The target is a RelE family toxin from a type II toxin-antitoxin system of Ferroplasma acidiphilum. The site runs along its N-terminal strand and the helices that follow, and takes in a loop and strand later in the chain.

Target sequence: MTFEIVLTNEAENFIKKCDKDIRNRILKSIRRLEDDPEIEKPLTSILTGLWSLRIVDYRAIYQIKNNKLTVVVIKIGHRKNVY

The starting binder is an antibody Fv: VH: EVQLQESGPSLVKPSQTLSLTCSVTGDSITSHFWSWIRKFPGNKLEYMGYINPLGETYYHPSLKSRISITRDTSKNQYYLQLNSVTTEDTATYYCARTGSSYWGQGTSVTVSS VL: DIVLTQSPATLSVTPGDSVSLSCRASQSVSFNLHWYQQKSHESPRLLIKYATLLDSGIPSRFSGSGSGTDFTLSINSVETEDFGMYFCQQSHYWPRTFGGGTKLEIK

A model of the two together, with the target as the first chain:
């Protein structure tokens, strides 16, 4: 079952600032969520309901909306400070 | 191998209903988003609507009052119905797996008296 | 509806030339801009997804760039099989919309 990807303005702005190779790696990783939004484990505690996609030194925080078959990529950042 | 094939009439009279079938092989229609897209004379493409894996439909606002997209999962087919057609509905109609290179060959439909 | 404006409408080139095709959106569509090719008597083929990602099996002479409102499809060293129509398509807002197309033709 496939999903559509939606990026927030915050996530878009982060990707725009990346150089070409990092940007393409991020977009390619995000595209995998179309077919497997549960490829990672969900976050817990105060972040319950969110997911984290690992992209080398970066993380994408996202939400799965099963009733709309949509993945919302909320923000992207370096793994040390994205949370 | 995923393949899509449109079928239906090539000529429809104004005010009648245009009905088209998309037959899908090599993939399950409950696994993806499936679209109807039309190409007008002059090479203008219009995204008419789609049906998602849950059977929910989304229609172009300009067509919402007269379009219906349905499916039959046992036949692995989905359908376009366009009511009250006019000559402005003359186009080549495509079925497609949304966001992919998997499109039918297209079927030319002329609306004429 | 999001209007996608493609320019030029027609581009006449000799095989071996390098070209760029423009697509401008009436408002930001983020990276949700895709490029399709349609040759005569064929169905559209996806070239680029999410503005920059080359689809599987597409030759590396094709590349995409841009985000937001301004997008470019580039073809490095056009080959004879590349002539045809090129459409951009956005999926950020409903309804999904196509650009008016650019015809790439032999000079």
């Amino acid at each position: 079952m496939t999903f559509e990807i939606v990026l927030t303005n915050e996530a878009e702005n982060f990707i725009k600032k990346c150089d070409k190779d990092i940007r393409n790696r991020i977009l390619k990783s995000i595209r995998r969520l179309e077919d497997d939004p549960e490829i990672e484990k969900p976050l817990t505690s105060i972040l319950t309901g969110l997911w984290s996609l690992r992209i080398v030194d970066y993380r994408a925080i996202y939400q799965i909306k099963n009733n709309k078959l949509t993945v919302v990529v909320i923000k992207i950042g370096h793994r040390k400070n994205v949370y | 191998e995923v393949q899509l094939q449109e079928s239906g009439p090539s000529l429809v009279k104004p005010s009648q209903t245009l009905s088209l079938t998309c037959s899908v092989t090599g993939d399950s229609i409950t696994s993806h988003f499936w679209s109807w897209i039309r190409k007008f004379p002059g090479n203008k493409l219009e995204y008419m609507g789609y049906i998602n894996p849950l059977g929910e439909t989304y229609y172009h606002p300009s067509l919402k009052s007269r379009i219906s997209i349905t499916r039959d999962t046992s036949k692995n087919q989905y359908y376009l119905q366009l009511n009250s057609v006019t000559t402005e509905d003359t186009a080549t109609y495509y079925c497609a797996r949304t966001g992919s290179s998997y499109w039918g060959q297209g079927t030319s439909v002329t609306v004429s008296s | 509806d999001i209007v996608l404006t493609q320019s030029p409408a027609t581009l006449s080139v000799t095989p071996g030339d390098s070209v760029s095709l423009s697509c401008r959106a009436s408002q930001s569509v983020s990276f949700n801009l895709h490029w399709y090719q349609q040759k005569s008597h064929e169905s559209p083929r996806l070239l680029i997804k999410y503005a920059t990602l080359l689809d599987s099996g597409i030759p590396s002479r094709f590349s995409g760039s841009g985000s937001g409102t301004d997008f470019t499809l580039s073809i490095n060293s056009v080959e004879t099989e590349d002539f045809g129509m090129y459409f951009c398509q956005q999926s950020h807002y409903w309804p999904r919309t196509f650009g008016g197309g650019t015809k790439l033709e032999i000079k």

Each chain is numbered sequentially. Binder residues carry a VH or VL label, and unlabelled residues belong to the target. All structures and binding outcomes here are computer predictions, with nothing measured.

The first variant is VL Y50H, in CDR-L2, where the tyrosine rests against I5, R31 and E34 and hydrogen-bonds to E34. It is predicted to bind worse than the start, and no reliable pose emerges. Histidine may be too short to span the same surface and reach the glutamate.

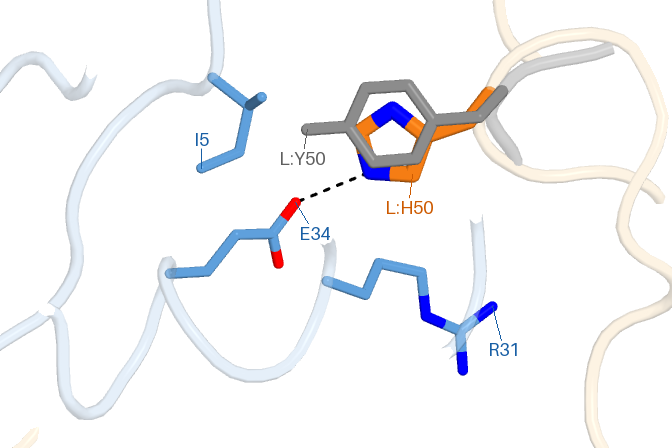
VL Y50H beside I5, R31 and E34, with the old side chain gray, the new one orange and target residues blue. These views use one predicted model apiece and draw its polar contacts as dashes; the text counts only contacts that most of the models share.

Next comes VH S31R/VL D55E. The CDR-H1 serine makes a backbone-to-backbone hydrogen bond with T2, and the CDR-L2 aspartate forms a salt bridge with R31. The modelled interaction gets stronger, and both substitutions carry forward. The old contacts survive, VH R31 adds hydrogen bonding to T2, and VL N32 now bonds to the backbone of I5. Either longer side chain could be helping the Fv settle against the strand.

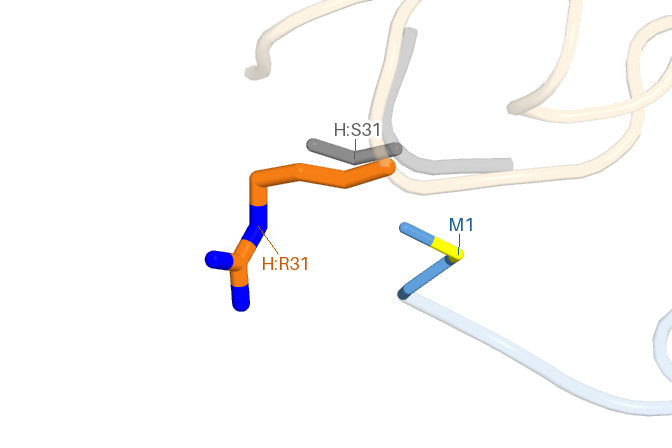
VH S31R, shown with target M1.

VH F33Q/Y50N replaces a CDR-H1 ring lying against E4 and L69 and a CDR-H2 tyrosine that hydrogen-bonds to E4. The calculation strongly disfavors the pair and cannot place the Fv with confidence. Small amides probably lack the surface and reach of the rings, though their effects cannot be separated.

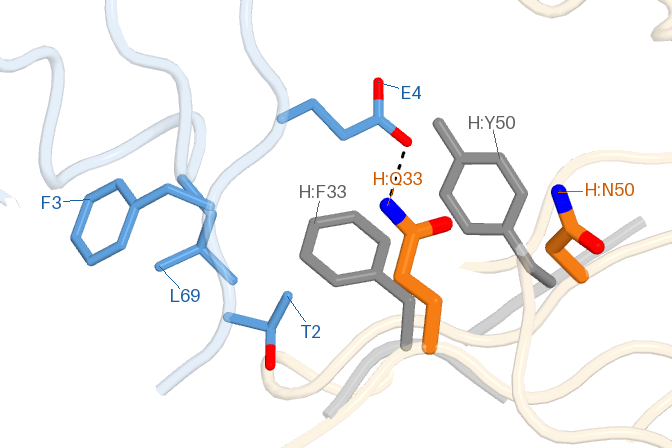
VH F33Q/Y50N with T2, F3, E4 and L69.

In VL S30T/L53F, the CDR-L1 serine touches E12, while the CDR-L2 leucine sits against the helix bearing N24, L27, K28 and R31. Predicted affinity is much lower, with no dependable pose. Both replacements add bulk, so crowding at either site is plausible.

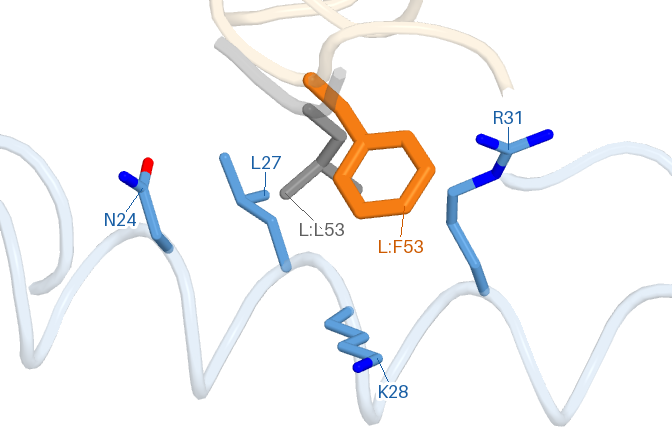
VL L53F with N24, L27, K28 and R31.

VL F31W/E55D changes the CDR-L1 phenylalanine nestled among E12, I15, K16, R23 and L27, and shortens the salt-bridge partner of R31. It underperforms badly in silico, leaving the binding mode uncertain. Since aspartate made that bridge in the starting design, suspicion falls on the bulky tryptophan, but it is not tested alone.

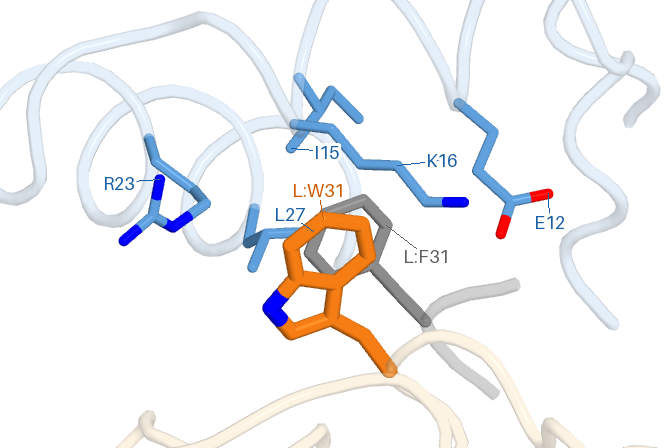
VL F31W with E12, I15, K16, R23 and L27.

VL S28F alters a CDR-L1 serine that only grazes E12. This variant is predicted to bind better and becomes the best design so far. The ring covers T8, N9 and E12, while VL S30 gains a hydrogen bond to the L7 backbone and framework VL S67 gains one to E12. The phenylalanine seems to fill unused space and steady its neighbours.

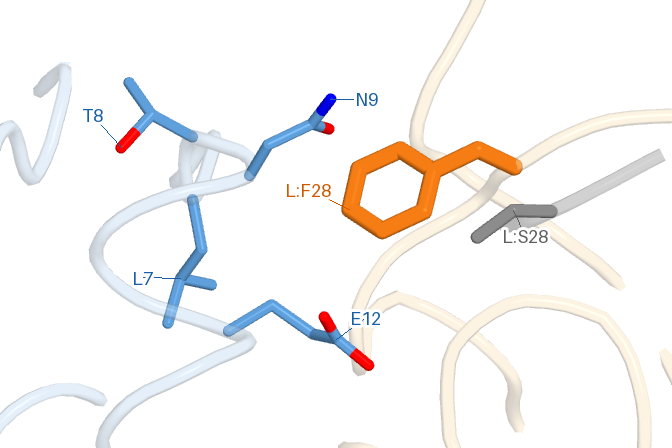
VL S28F with L7, T8, N9 and E12.

VL T52V/H92F swaps a CDR-L2 threonine that hydrogen-bonds to N24 and a CDR-L3 histidine at the fringe of V6 and L7. The calculation favors it, so both substitutions stay. The valine leans on R23, the phenylalanine meets V6, and VL N32 now bonds to the backbone of L7 as well as I5. Better nonpolar contact may outweigh the lost bond, although neither substitution can take sole credit.

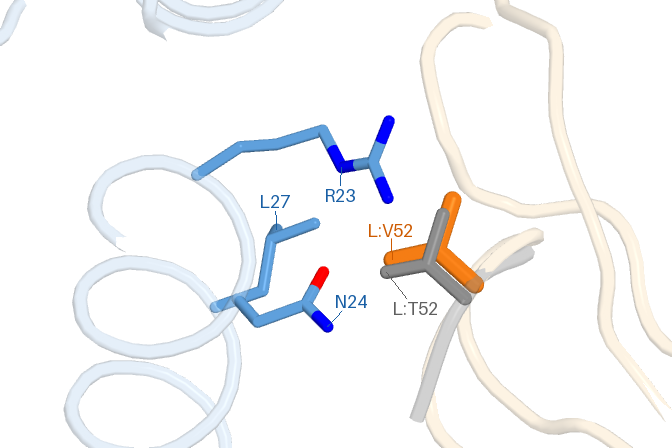
VL T52V with R23, N24 and L27.

VL V52D puts a charge in place of that valine beside R23. The modelled interaction gets far weaker, and no convincing pose remains. An acid near arginine looks attractive, but the valine may be using the arginine's hydrocarbon stem, where a carboxylate would shed water without compensation.

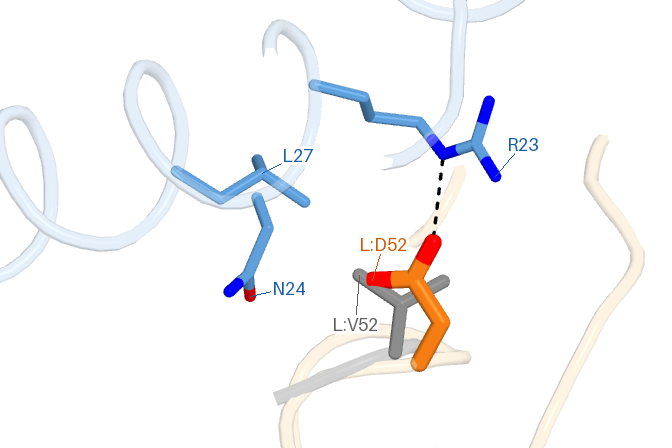
VL V52D with R23, N24 and L27.

VL N32W replaces the CDR-L1 asparagine that bonds to the I5 and L7 backbone. Predicted affinity is far lower. Tryptophan touches both residues but keeps only the bond to I5, and VH Y50 loses its bond to E4. A compact amide, able to donate and accept hydrogen bonds, apparently suits this exposed backbone better.

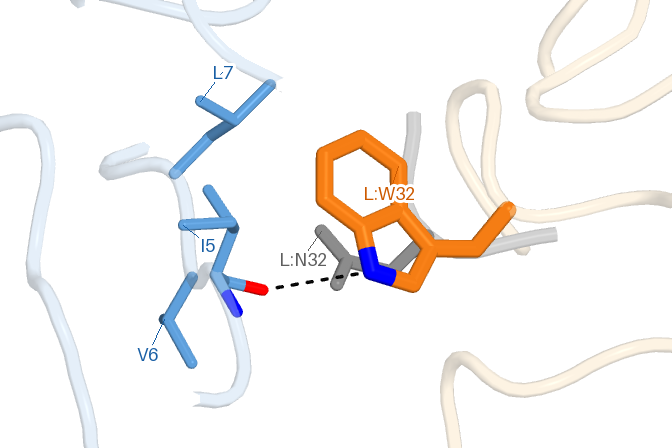
VL N32W with I5, V6 and L7.

VL F28S/N32S shrinks both the ring over T8, N9 and E12 and that same asparagine. The result is predicted to bind much worse. VL S28 hardly reaches E12, VL S32 makes no lasting contact, and the bonds from VL S30 to L7 and VH Y50 to E4 disappear. The serines are probably too short to hold the loop against the target.

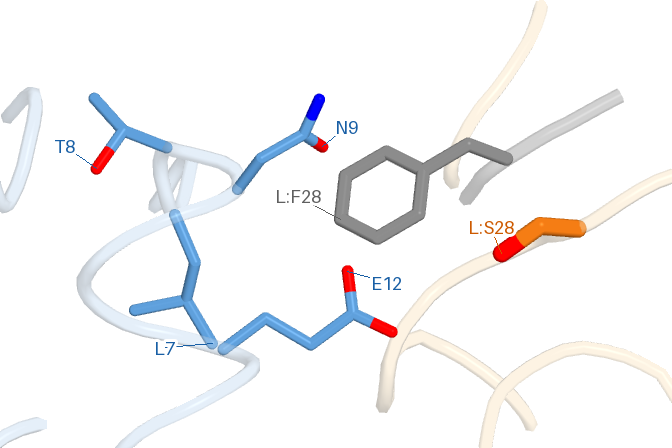
VL F28S with L7, T8, N9 and E12.

VH E56K/VL L53T reverses a CDR-H2 charge that only brushes N67 and replaces the leucine against the N24 to R31 helix. It is heavily disfavored by the calculation, which finds no trustworthy pose. Threonine may cover the helix poorly, or the lysine may be repelled by nearby K68.

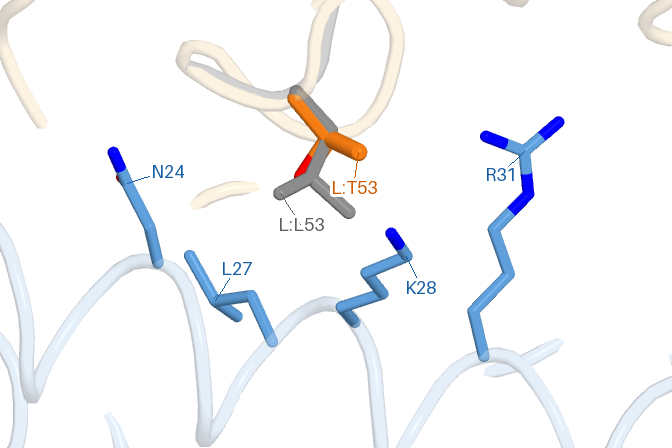
VL L53T with N24, L27, K28 and R31.

With VL S30Y/F92M, the residues changed are the serine that bonds to the L7 backbone and touches E12, and the ring against V6. The modelled interaction weakens sharply. Methionine still reaches V6, but the tyrosine gives up the backbone bond and takes over T8 and N9 from VL F28. The two rings appear to compete for one patch, though the methionine may also contribute.

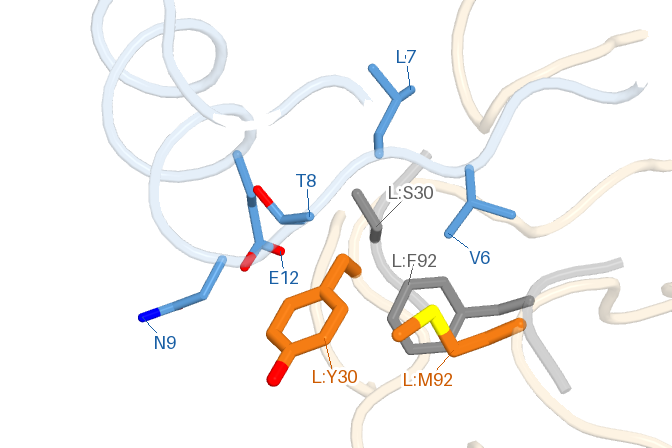
VL S30Y/F92M with V6, L7, T8, N9 and E12.

VH P53T/VL K49E changes a CDR-H2 proline touching M1 and L69, and a framework lysine that pairs with E34 while lying close to positive R31. This variant underperforms by a wide margin in silico. The glutamate pairs with R31 but now sits near E34, trading one like-charge clash for another. The threonine loses L69, and VL N32 loses its bond to L7. Either substitution could be responsible.

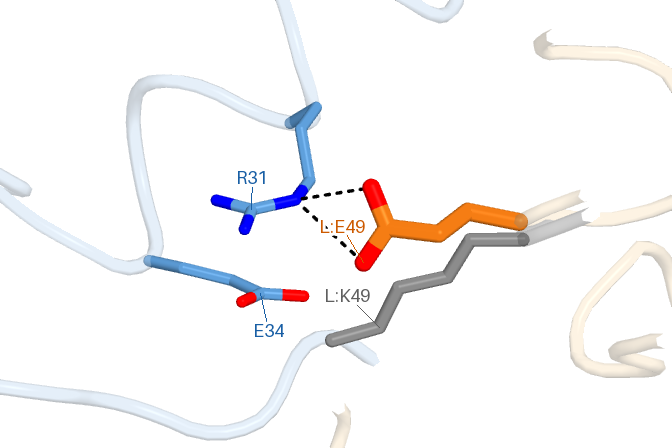
VL K49E with R31 and E34.

VL L53Y changes only the leucine facing the N24 to R31 helix. It is predicted to bind far worse, without a well-defined pose. A rigid ring probably does not fit here, which would also be consistent with the earlier phenylalanine variant.

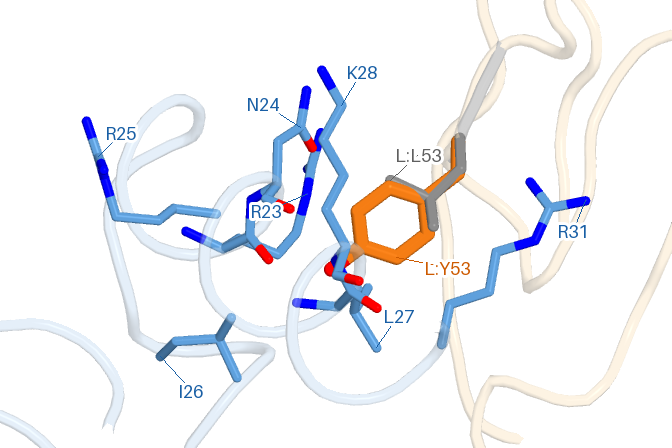
VL L53Y laid onto the earlier design's pose, with R23 through K28 and R31.

VH L54W enlarges a CDR-H2 leucine that contacts M1 and L69. Predicted affinity falls steeply. Tryptophan touches the same residues, while VH H32 switches from resting on T2 to hydrogen-bonding with it and VH Y50 loses its bond to E4. The bulk may shift the heavy chain, but the contacts do not fully explain so large a drop.

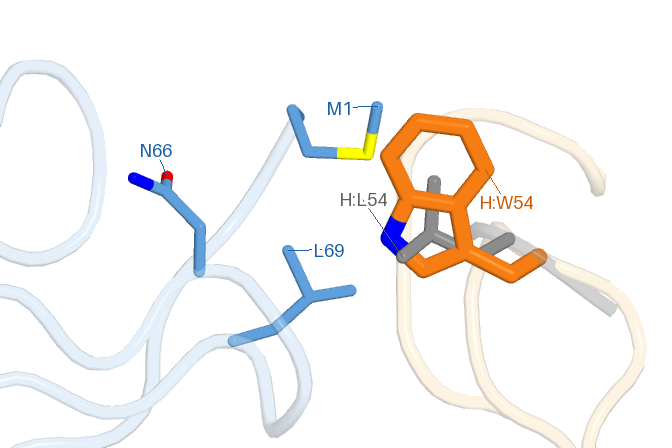
VH L54W with M1, N66 and L69.

VL F28L/S30V puts aliphatic side chains in place of the ring over T8, N9 and E12 and the serine bonded to L7. The calculation strongly disfavors it. Leucine only skims N9 and E12, and valine keeps just the E12 contact. VL N32 also lets go of L7, and VH Y50 loses its E4 bond. Hydrophobicity alone seems a poor substitute for a flat ring and a hydroxyl.

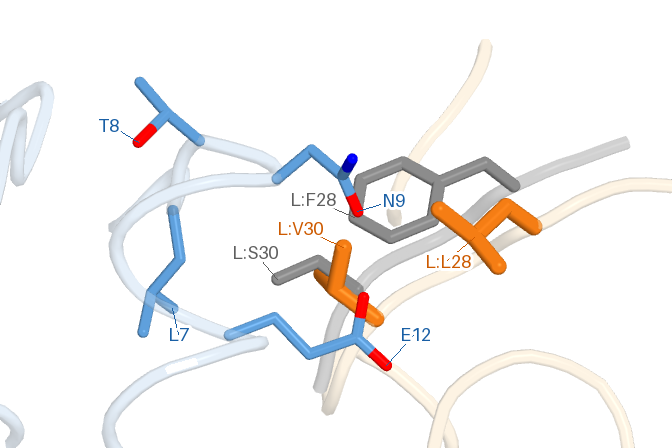
VL F28L/S30V with L7, T8, N9 and E12.

VL F28Y adds a hydroxyl to the ring covering T8, N9 and E12. The modelled interaction gets much weaker. Tyrosine makes new hydrogen bonds to N9 and E12 but leaves T8, and the bonds from VL N32 to L7 and VH Y50 to E4 are lost. Satisfying the hydroxyl may pull the Fv out of a better position.

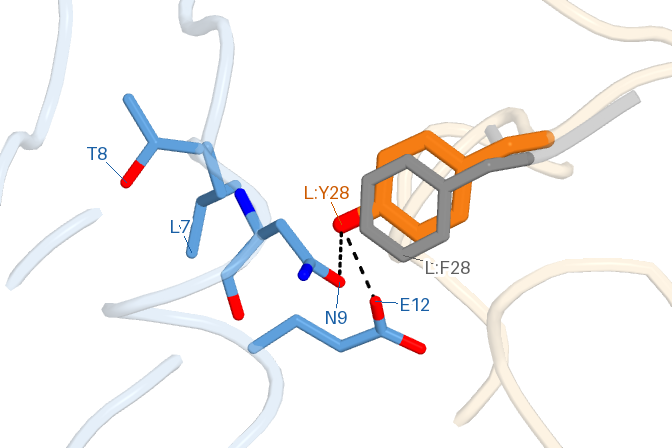
VL F28Y with L7, T8, N9 and E12.

VH E56S trims the glutamate at the edge of N67. It outperforms the best design so far in silico and is kept. The serine has no persistent target contact, but VH F33 now reaches F3 and VH Y50 lies against E4. Any benefit looks indirect, perhaps from giving those rings room to settle.

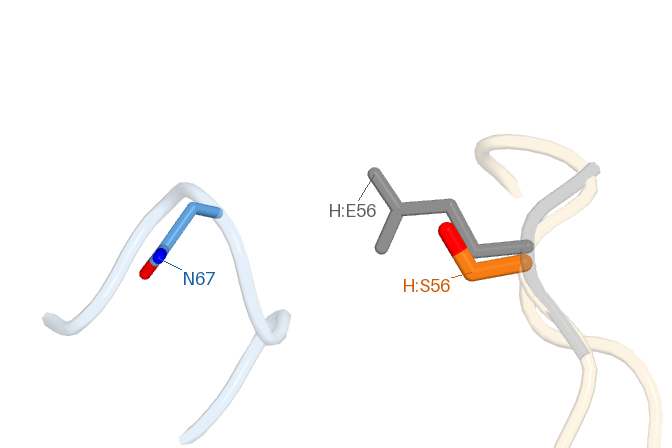
VH E56S with N67.

That variant is the best design overall, carrying VH S31R/E56S and VL S28F/T52V/D55E/H92F. It has a confidently modelled interface and is predicted to bind far better than the start.

Final sequence: VH: EVQLQESGPSLVKPSQTLSLTCSVTGDSITRHFWSWIRKFPGNKLEYMGYINPLGSTYYHPSLKSRISITRDTSKNQYYLQLNSVTTEDTATYYCARTGSSYWGQGTSVTVSS VL: DIVLTQSPATLSVTPGDSVSLSCRASQFVSFNLHWYQQKSHESPRLLIKYAVLLESGIPSRFSGSGSGTDFTLSINSVETEDFGMYFCQQSFYWPRTFGGGTKLEIK

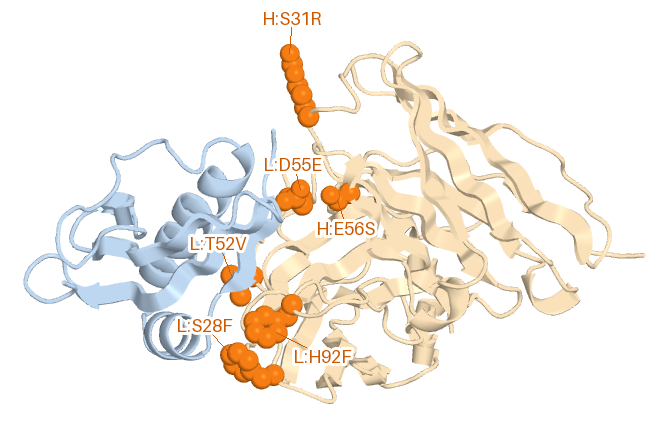
The final complex, with the target pale blue, the binder pale orange and side chains that differ from the start as orange spheres.

The predictions favor a binder that follows the target's N-terminal strand closely. Small polar side chains, VL S30 and VL N32, bond to its exposed backbone, with phenylalanine at VL 28 over T8, N9 and E12 and another at VL 92 against V6. Further along, VH R31 bonds to T2, the VH F33 and VH Y50 rings meet E4, VL R96 pairs with its charge, and VH P53 and VH L54 cover M1 and L69. Serine is preferred to glutamate at VH 56.

On the helices, the favored design keeps phenylalanine at VL 31, tyrosine at VL 50 and modest aliphatic residues at VL 52 and VL 53, with VL K49 pairing with E34 and VL E55 with R31. The calculations argue against large rings at VL 32, VL 53 and VH 54, an acid at VL 52, and even an added hydroxyl at VL 28. New contacts tend not to pay when they cost the hydrogen bonds to the L7 backbone or to E4.